Designing an antibody against a Hamiltosporidium replication factor A subunit

How can one binder cover oily side chains while also satisfying the polar and charged groups beside them? That is the problem at this site on the putative replication factor A protein 3 of Hamiltosporidium magnivora, where strands and loops bring prolines, valines and a leucine together with an asparagine, histidines and lysines. Every structure and outcome here comes from computational prediction, and real binding may differ.

Target sequence: MFINKDSLKNHINETVQIIGKVSRIEPPLIFLNTPEGDIKVTFVNLHKYTKSYICVTGKVQQDLTIQEIHVDHMGDNFDVEVYERIDK

Starting antibody Fv: VH: EVQLVESGGGLVKPGGSLRLSCAASGFTFSNAFMNWVRQAPGKGLEWVGRITILPGGDPTDYAAPVKGRFTISRDDSKNTLYLQMNSLKSEDTAVYYCTTEYVTADDFEIRSYWGQGTLVTVSS VL: QSVLTQPPSVSGAPGQRVTISCTGSSSNIGGGEEVYWYQQLPGTAPKLIIYGNDDRPSGVPDRFSASKSGPSASLAITGLQAEDEADYYCQSYDGFSKYYQVFGTGTKVTVL

Modelled complex:
């Protein structure tokens, strides 16, 4: 289920999907930039973060960080404007 | 300069135990995922296991042939990775490499460094 | 879940282009997991030459390049030089056991 930062508190202990760009890395965290601000993700594997939107699938923690389960790279053809118009 | 130096290899009989150490320098050890990878003489690379930096005790995972016999640990105060090997078998004979993976903060480049390895020989 | 398949050897003359294939499955490369490439010169430890499917770490010559398509990846070496004679391994991750590194079978590159 795709959600935004403002909805995280409603999904504690649930597996969610968030799309954004990595803005900063402070191991074991990445900061995933979204229109509502940065979301902290505890990463499991290192990923290429240099050019694209990523989709993080992960479990929302009590502190509203996301523990990574899976990362998909959205590729150069990802239409962020369409995605951002979807009510989340 | 990043350096990883393995030690503790040697000759051991089947059923025996051995502890490998990997001294790390030249990077922030506490920010790095650490692996053990082995290579039997004349053969390819085989992943042994990983220790991460995740909250809750630095989770580990292991390849099936070594699970239950090998234990990976780290001591961040000494910048040292360990591999405790118990119940050794002849098929564990290999060069054991300590490896690290991390991402740079400024350009998100993935870096991977390998030590030169330490030979473990399990023979009667 | 299994190994990544590579040809046992490839060869080329100095200055030529060689390619090395790396074939996985839907549980690793085909499922979207990233591909890494390592060079192992004789008597030395492996060195990372490609990460994230197609990126080179600083210091790796641009005559090394790589790509990924579906369950397969490829490493190309152009302008082949004598010092490129080595074993080359691809590596990915298992999509279900996230920590599990999956290595290729290895390819020996011979410079004729």
């Amino acid at each position: 289920m795709f959600i935004n930062k403002d909805s995280l508190k409603n999904h504690i202990n649930e597996t969610v999907q968030i799309i954004g760009k990595v803005s900063r890395i402070e191991p074991p965290l990445i900061f995933l930039n979204t229109p509502e601000g940065d979301i902290k993700v505890t990463f499991v594997n290192l990923h290429k973060y240099t050019k694209s939107y990523i989709c993080v699938t992960g479990k929302v923690q009590q502190d509203l960080t996301i523990q990574e389960i899976h990362v998909d790279h959205m590729g150069d053809n990802f239409d962020v404007e369409v995605y951002e118009r979807i009510d989340k | 300069e990043v350096q990883l130096v393995e030690s503790g290899g040697g000759l051991v009989k089947p059923g025996g135990s051995l502890r490998l150490s990997c001294a790390a320098s030249g990077f922030t050890f506490s920010n790095a995922f650490m692996n053990w990878v082995r290579q039997a003489p004349g053969k390819g690379l085989e992943w042994v296991g990983r220790i991460t930096i995740l909250p809750g005790g630095d989770p580990t995972d292991y390849a099936a042939p070594v699970k239950g016999r090998f234990t990976i640990s780290r001591d961040d105060s000494k910048n040292t990775l360990y591999l405790q090997m118990n119940s050794l078998k002849s098929e564990d004979t290999a060069v054991y490499y300590c490896t690290t993976e991390y991402v740079t903060a400024d350009d998100f480049e993935i870096r991977s460094y390998w030590g030169q390895g330490t030979l473990v020989t399990v023979s009667s | 879940q299994s190994v990544l398949t590579q040809p046992p050897s490839v060869s080329g003359a100095p200055g030529q282009r060689v390619t090395i294939s790396c074939t996985g499955s839907s549980s690793n490369i085909g499922g979207g997991e990233e591909v890494y490439w390592y060079q192992q010169l004789p008597g030395t430890a492996p060195k990372l030459i490609i990460y994230g499917n197609d990126d080179r770490p600083s210091g790796v010559p641009d005559r090394f390049s790589a790509s990924k398509s579906g369950p397969s990846a490829s490493l190309a070496i152009t302008g082949l030089q004598a010092e490129d004679e080595a074993d080359y391994y691809c590596q990915s991750y298992d999509g279900f056991s996230k920590y599990y590194q999956v290595f290729g079978t290895g390819t020996k590159v011979t410079v004729l």

H: marks the heavy chain and L: the light chain, while residues without a prefix belong to the target. Numbering runs sequentially along each chain and follows no antibody scheme. Each mutant is made from the template, the best design so far, and compared with it.

At the start, the heavy chain supplies most of the nonpolar contact, with H:F33 against F43 and V44, and H:V103, H:F108 and H:I110 spread over V22, I25, L46, H47 and Y49. The light chain is more polar. L:E34 hydrogen bonds to H73 and the backbone of K48, and L:D54 and L:D55 form salt bridges with K48.

Q: What does H:L54I, in CDR-H2, do?

A: Predicted binding is essentially unchanged, so the template stays. The leucine rests on T42, whereas isoleucine, which branches closer to the backbone, only grazes T42 and P28. The hydrogen bond from L:K98 to H70 also disappears. Neither contact seems to matter much.

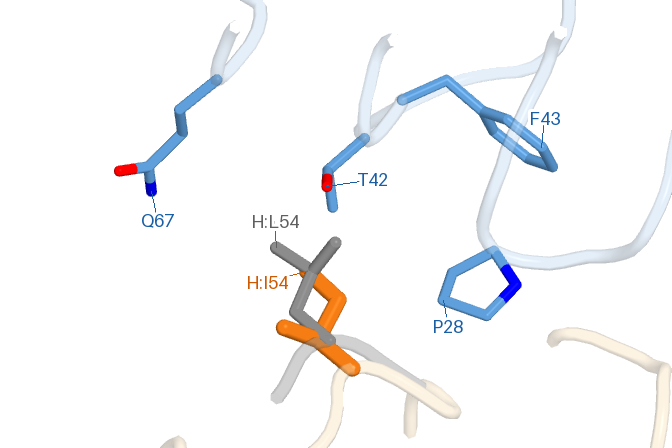
H:L54I near P28, T42 and F43, with the old side chain in gray, the new one in orange and target residues in blue. Throughout, dashed lines are the polar contacts of just the one model drawn; some don't hold up in repeat predictions, and the text doesn't count them.

Q: How does L:Y93W fare in CDR-L3?

A: It is predicted to bind about as tightly as the template and is not kept. Tyrosine lies against N45, while the larger tryptophan meets H47. H:F108 picks up S23, but H:L54 leaves T42, H:I110 leaves H47, and L:Y36 loses its hydrogen bond to the backbone of L46. The bigger ring appears to rearrange contacts without net benefit.

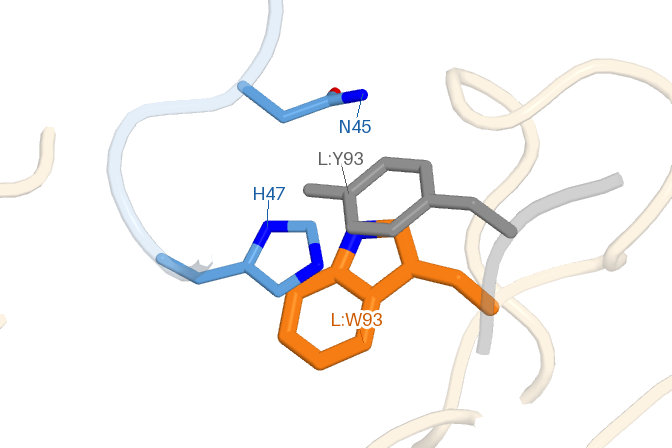
L:Y93W with N45 and H47.

Q: What follows from combining H:D107E, L:G52Y and L:D55N?

A: Predicted binding is greatly reduced, and the mutant is discarded. No reliable binding mode emerges, so only the old contacts offer clues. H:D107 in CDR-H3 has no lasting contact. In CDR-L2, L:G52 skims K48, where a tyrosine may not fit, and neutral asparagine cannot replace the salt bridge from L:D55 to K48. Either could hurt, but no mutation is tested alone.

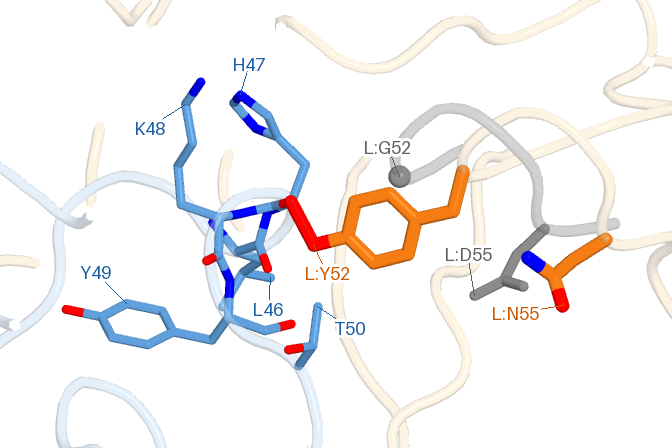
L:G52Y and L:D55N beside the target stretch from L46 to T50.

Q: And H:F33L together with H:I53Y and L:D55E?

A: The set leaves predicted binding about level and is not adopted. Leucine at H:33, in CDR-H1, still touches F43 and trades V44 for L46. Tyrosine at H:53, in CDR-H2, sits on P28 as isoleucine does, and glutamate at L:55 maintains the salt bridge with K48. Each replacement can do its predecessor's job, which probably explains the tolerance.

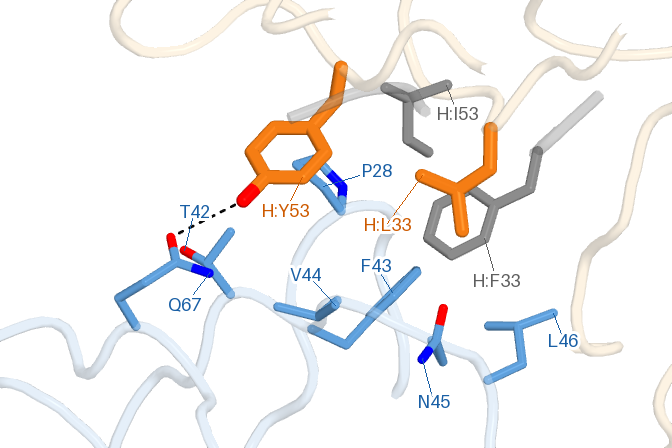
H:F33L and H:I53Y with P28, F43, V44 and L46.

Q: What about L:K98R, which exchanges one positive residue for another in CDR-L3?

A: No real change in binding is predicted, and lysine stays. Arginine retains the hydrogen bond to H70 and the one from its own backbone to N45, and it also leans on H70. Meanwhile H:F33 and L:Y99 lose V44, and H:R50 loses its hydrogen bond to N45, so gains and losses may cancel.

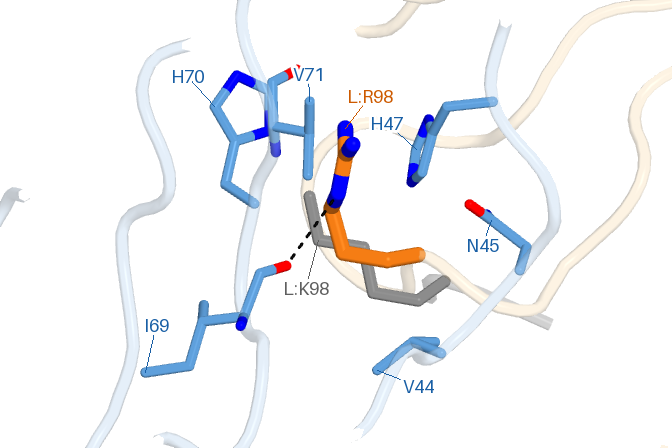
L:K98R near V44, N45 and H70.

Q: What is the effect of H:F108V in CDR-H3?

A: The mutant is predicted to bind more weakly and is dropped. Phenylalanine spans V22, I25 and Y49, and with valine the complex has no dependable arrangement. Both side chains are hydrophobic, so this patch probably needs the reach and broad face of the ring.

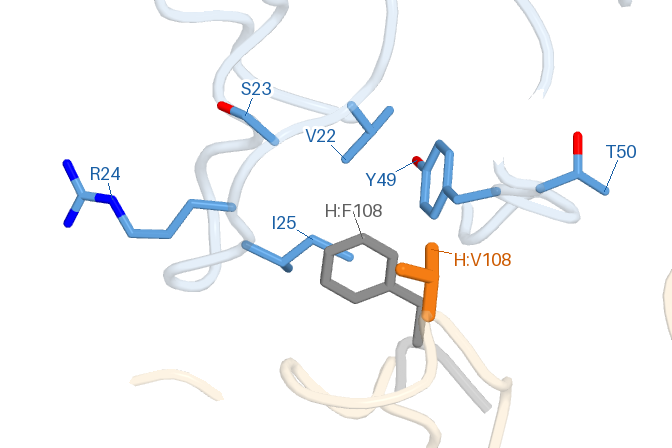
H:F108V among V22, I25 and Y49.

Q: How do H:A105F, L:D54A and L:Y99N act together?

A: They reduce predicted binding, so none is carried forward. Phenylalanine at H:105, in CDR-H3, turns a faint touch on I25 into proper packing. However, alanine at L:54 gives up a salt bridge to K48, and asparagine at L:99 merely brushes V44 and N45, where tyrosine covers V44. L:K98 gains V44 but loses its hydrogen bond to H70. The losses plausibly outweigh the added packing, though their shares are unknown.

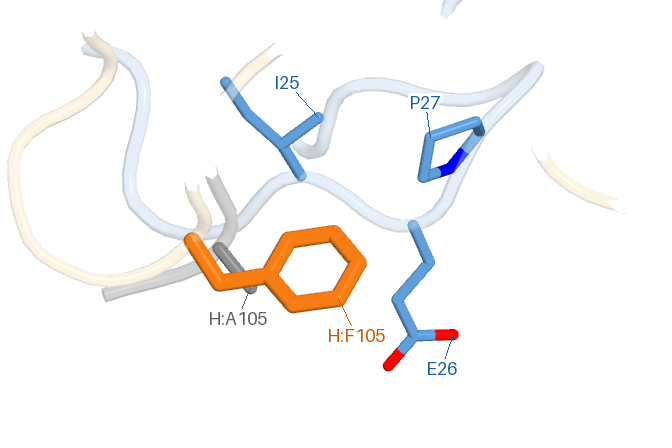
H:A105F with I25, E26 and P27.

Q: What happens with H:R50K in CDR-H2?

A: Predicted binding holds roughly steady, and the template remains. Like arginine, lysine donates hydrogen bonds to N45 and the backbone of V44, so either seems to serve. The bonds from L:E34 to H73 and from L:K98 to H70 vanish at little apparent cost.

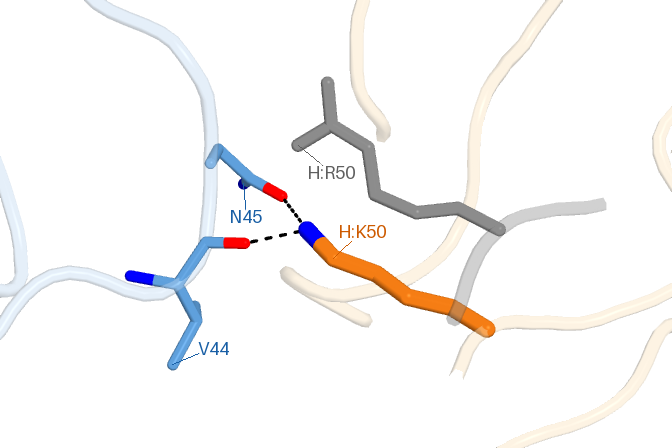
H:R50K facing V44 and N45.

Q: Back at H:54, what does H:L54F do?

A: This mutant is predicted to bind much as the template does and is set aside. The ring extends the contact from T42 to F43 and V44. With leucine, isoleucine and phenylalanine all performing alike, the extent of packing here appears to count for little.

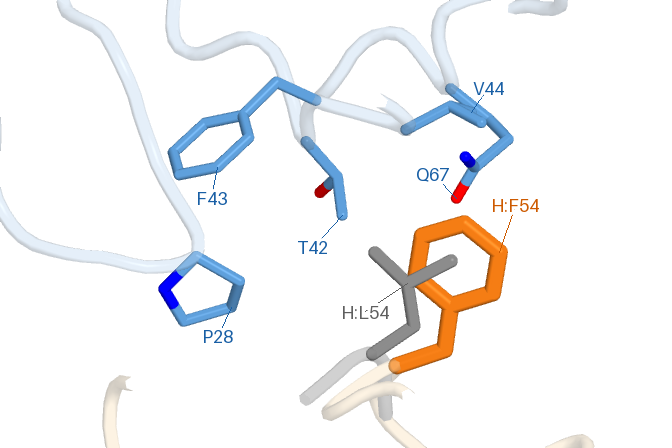
H:L54F near T42, F43 and V44.

Q: What comes of H:I53L with L:Y36M and L:G52K?

A: Weaker binding is predicted, and the set is rejected. Leucine at H:53 still meets P28. Methionine at L:36, in CDR-L1, cannot make tyrosine's hydrogen bond to the backbone of L46, and lysine at L:52 finds no stable partner. The antibody shifts, bringing H:F33 onto L46 and H:P55 onto T42, while L:E34 loses its bonds to K48 and H73 and L:D54 loses its salt bridge. A positive charge introduced near K48 might be responsible, but this combination cannot establish that.

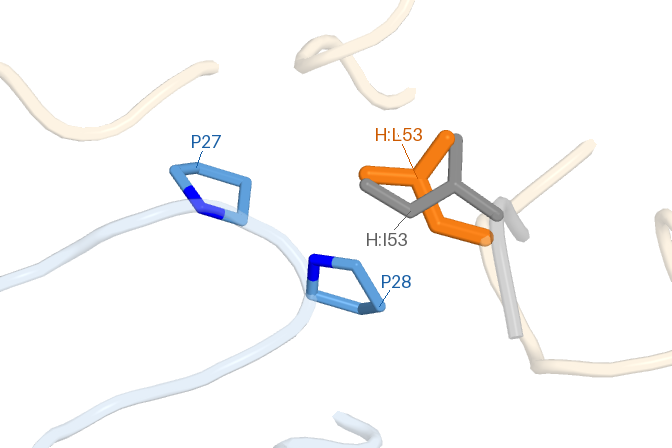
H:I53L beside P27 and P28.

Q: How does L:Y93K fare?

A: Predicted binding is improved, and this mutant becomes the template. Lysine lies against N45, as tyrosine does. Elsewhere H:P55 settles on P28 and H:E101 on L46, while the hydrogen bonds from L:Y36 to L46 and from L:K98 to H70 go. The local contact does not explain the gain. Since tryptophan brings no benefit, a slimmer, flexible side chain may let the antibody seat better.

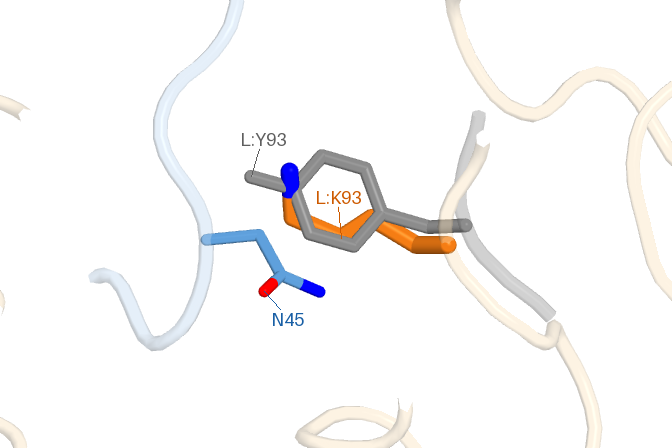
L:Y93K next to N45.

Q: What do H:T52S, H:I53L and H:A105E do as a group?

A: The mutant is predicted to bind more tightly, and all three enter the template. Neither threonine nor serine at H:52 holds a contact. Isoleucine at H:53, by now on P27 and P28, gives way to a leucine on P28 and F43. Glutamate at H:105 rests against P27, whereas alanine only skims I25, and L:D55 gains a salt bridge to K51. Better coverage around the prolines and the new charge pair may both help. No single mutation earns the credit, and H:I53L also appears in an earlier mutant with reduced predicted binding.

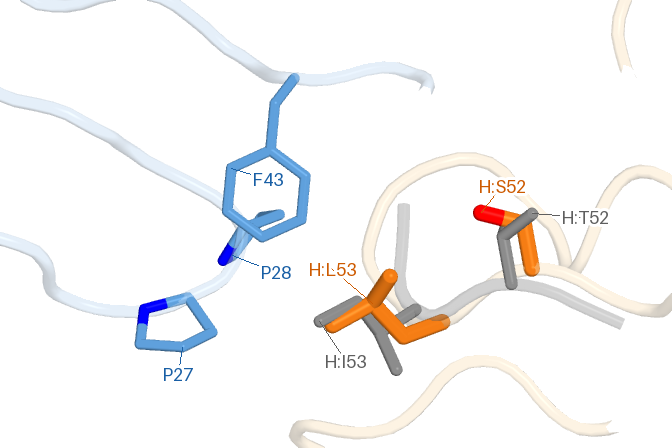
H:I53L and H:T52S with P27, P28 and F43.

Q: And H:N31K combined with H:G56I and H:G57S?

A: Tighter binding is predicted, making this the new template. Lysine at H:31, in CDR-H1, contacts P27 just as asparagine does, and H:56 and H:57 have no lasting target contact before or after. L:Y99 gains N45, while H:F33 loses V44, H:F108 loses Y49 and H:I110 loses H47. These contacts do not account for the improvement. Replacing the glycines could stiffen CDR-H2, but that is conjecture.

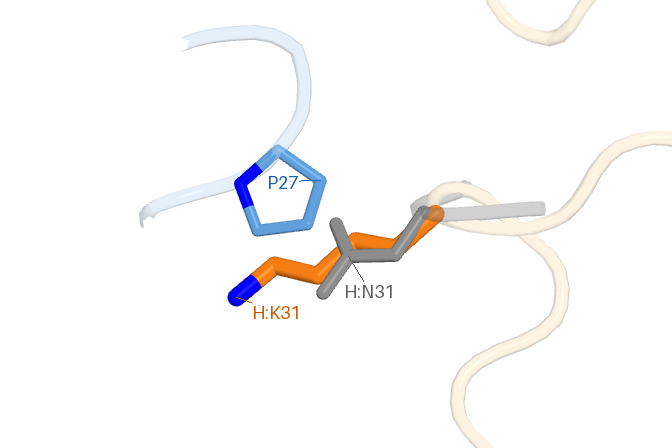
H:N31K against P27.

Q: What does H:F108V do in this template?

A: It is predicted to bind far more weakly, so phenylalanine stays. The ring now covers V22, S23, R24, I25 and T50, whereas valine reaches only I25 and Y49. L:K93 gains a hydrogen bond to the backbone of L46, and L:E34 loses one to H47. The same mutation lowers predicted binding in two templates, which suggests that this patch needs a large side chain.

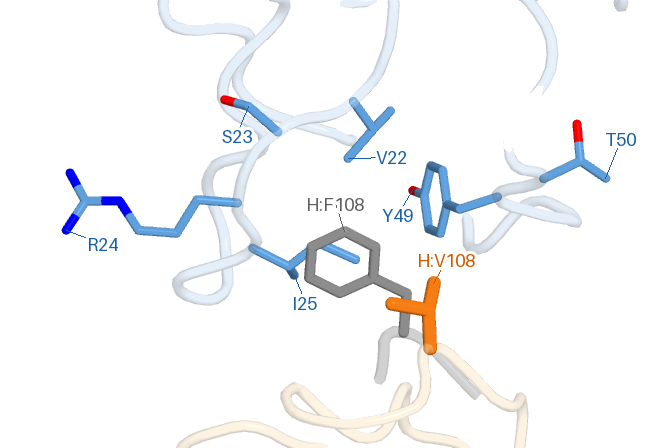
H:F108V with V22, S23, R24, I25, Y49 and T50.

Q: What results from H:F33Y, H:Y102I and L:E34R?

A: Predicted binding falls sharply, and the template is retained. The mutant has no trustworthy docked position. In the template, H:F33 lies on F43, N45 and L46, where an added hydroxyl may be awkward, and H:Y102 only grazes L46. L:E34, in CDR-L1, hydrogen bonds to H47, H73 and the backbone of K48. Reversing its charge beside that lysine is a likely cause, though it is not isolated.

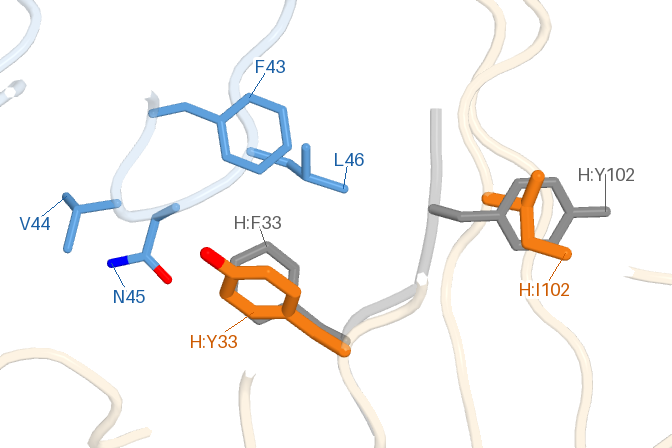
H:F33Y and H:Y102I, overlaid on the template's pose, with F43, V44, N45 and L46.

The best design overall carries H:N31K, H:T52S, H:I53L, H:G56I, H:G57S, H:A105E and L:Y93K. It is predicted to bind much more tightly than the starting antibody, and its interface is modelled with confidence.

Final sequence: VH: EVQLVESGGGLVKPGGSLRLSCAASGFTFSKAFMNWVRQAPGKGLEWVGRISLLPISDPTDYAAPVKGRFTISRDDSKNTLYLQMNSLKSEDTAVYYCTTEYVTEDDFEIRSYWGQGTLVTVSS VL: QSVLTQPPSVSGAPGQRVTISCTGSSSNIGGGEEVYWYQQLPGTAPKLIIYGNDDRPSGVPDRFSASKSGPSASLAITGLQAEDEADYYCQSKDGFSKYYQVFGTGTKVTVL

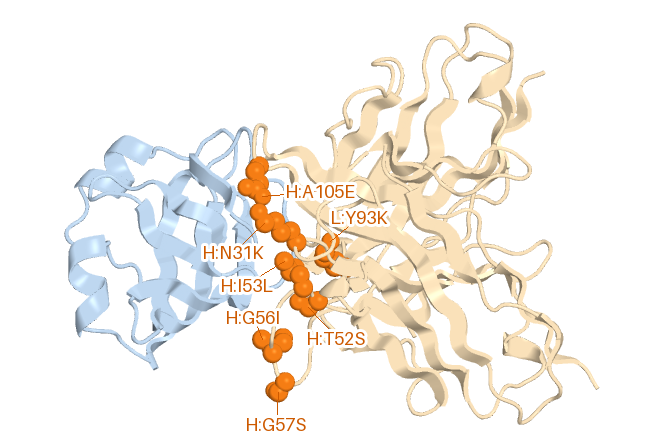
The final complex, with the target in pale blue, the antibody in pale orange and the side chains that differ from the start as orange spheres.

For this target, the predictions favor a broad hydrophobic side chain at H:108 over the strand from V22 to I25, the best-supported requirement. Nonpolar residues at H:33, H:103 and H:110 surround L46, and H:31, H:53, H:54 and H:105 cover P27 and P28, with polar residues tolerated against P27. At L:93, lysine is favored over tyrosine or tryptophan beside N45, while L:K98 and L:Y99 cover V44 and N45.

The predictions also favor acidic residues at L:34, L:54 and L:55, facing H47, K48, K51 and H73, although that evidence comes from combined mutations. They argue against shrinking H:108 to valine and, less firmly, against removing or reversing those negative charges or putting a large residue at L:52. Extra contact alone, as with phenylalanine at H:54, brings no predicted gain.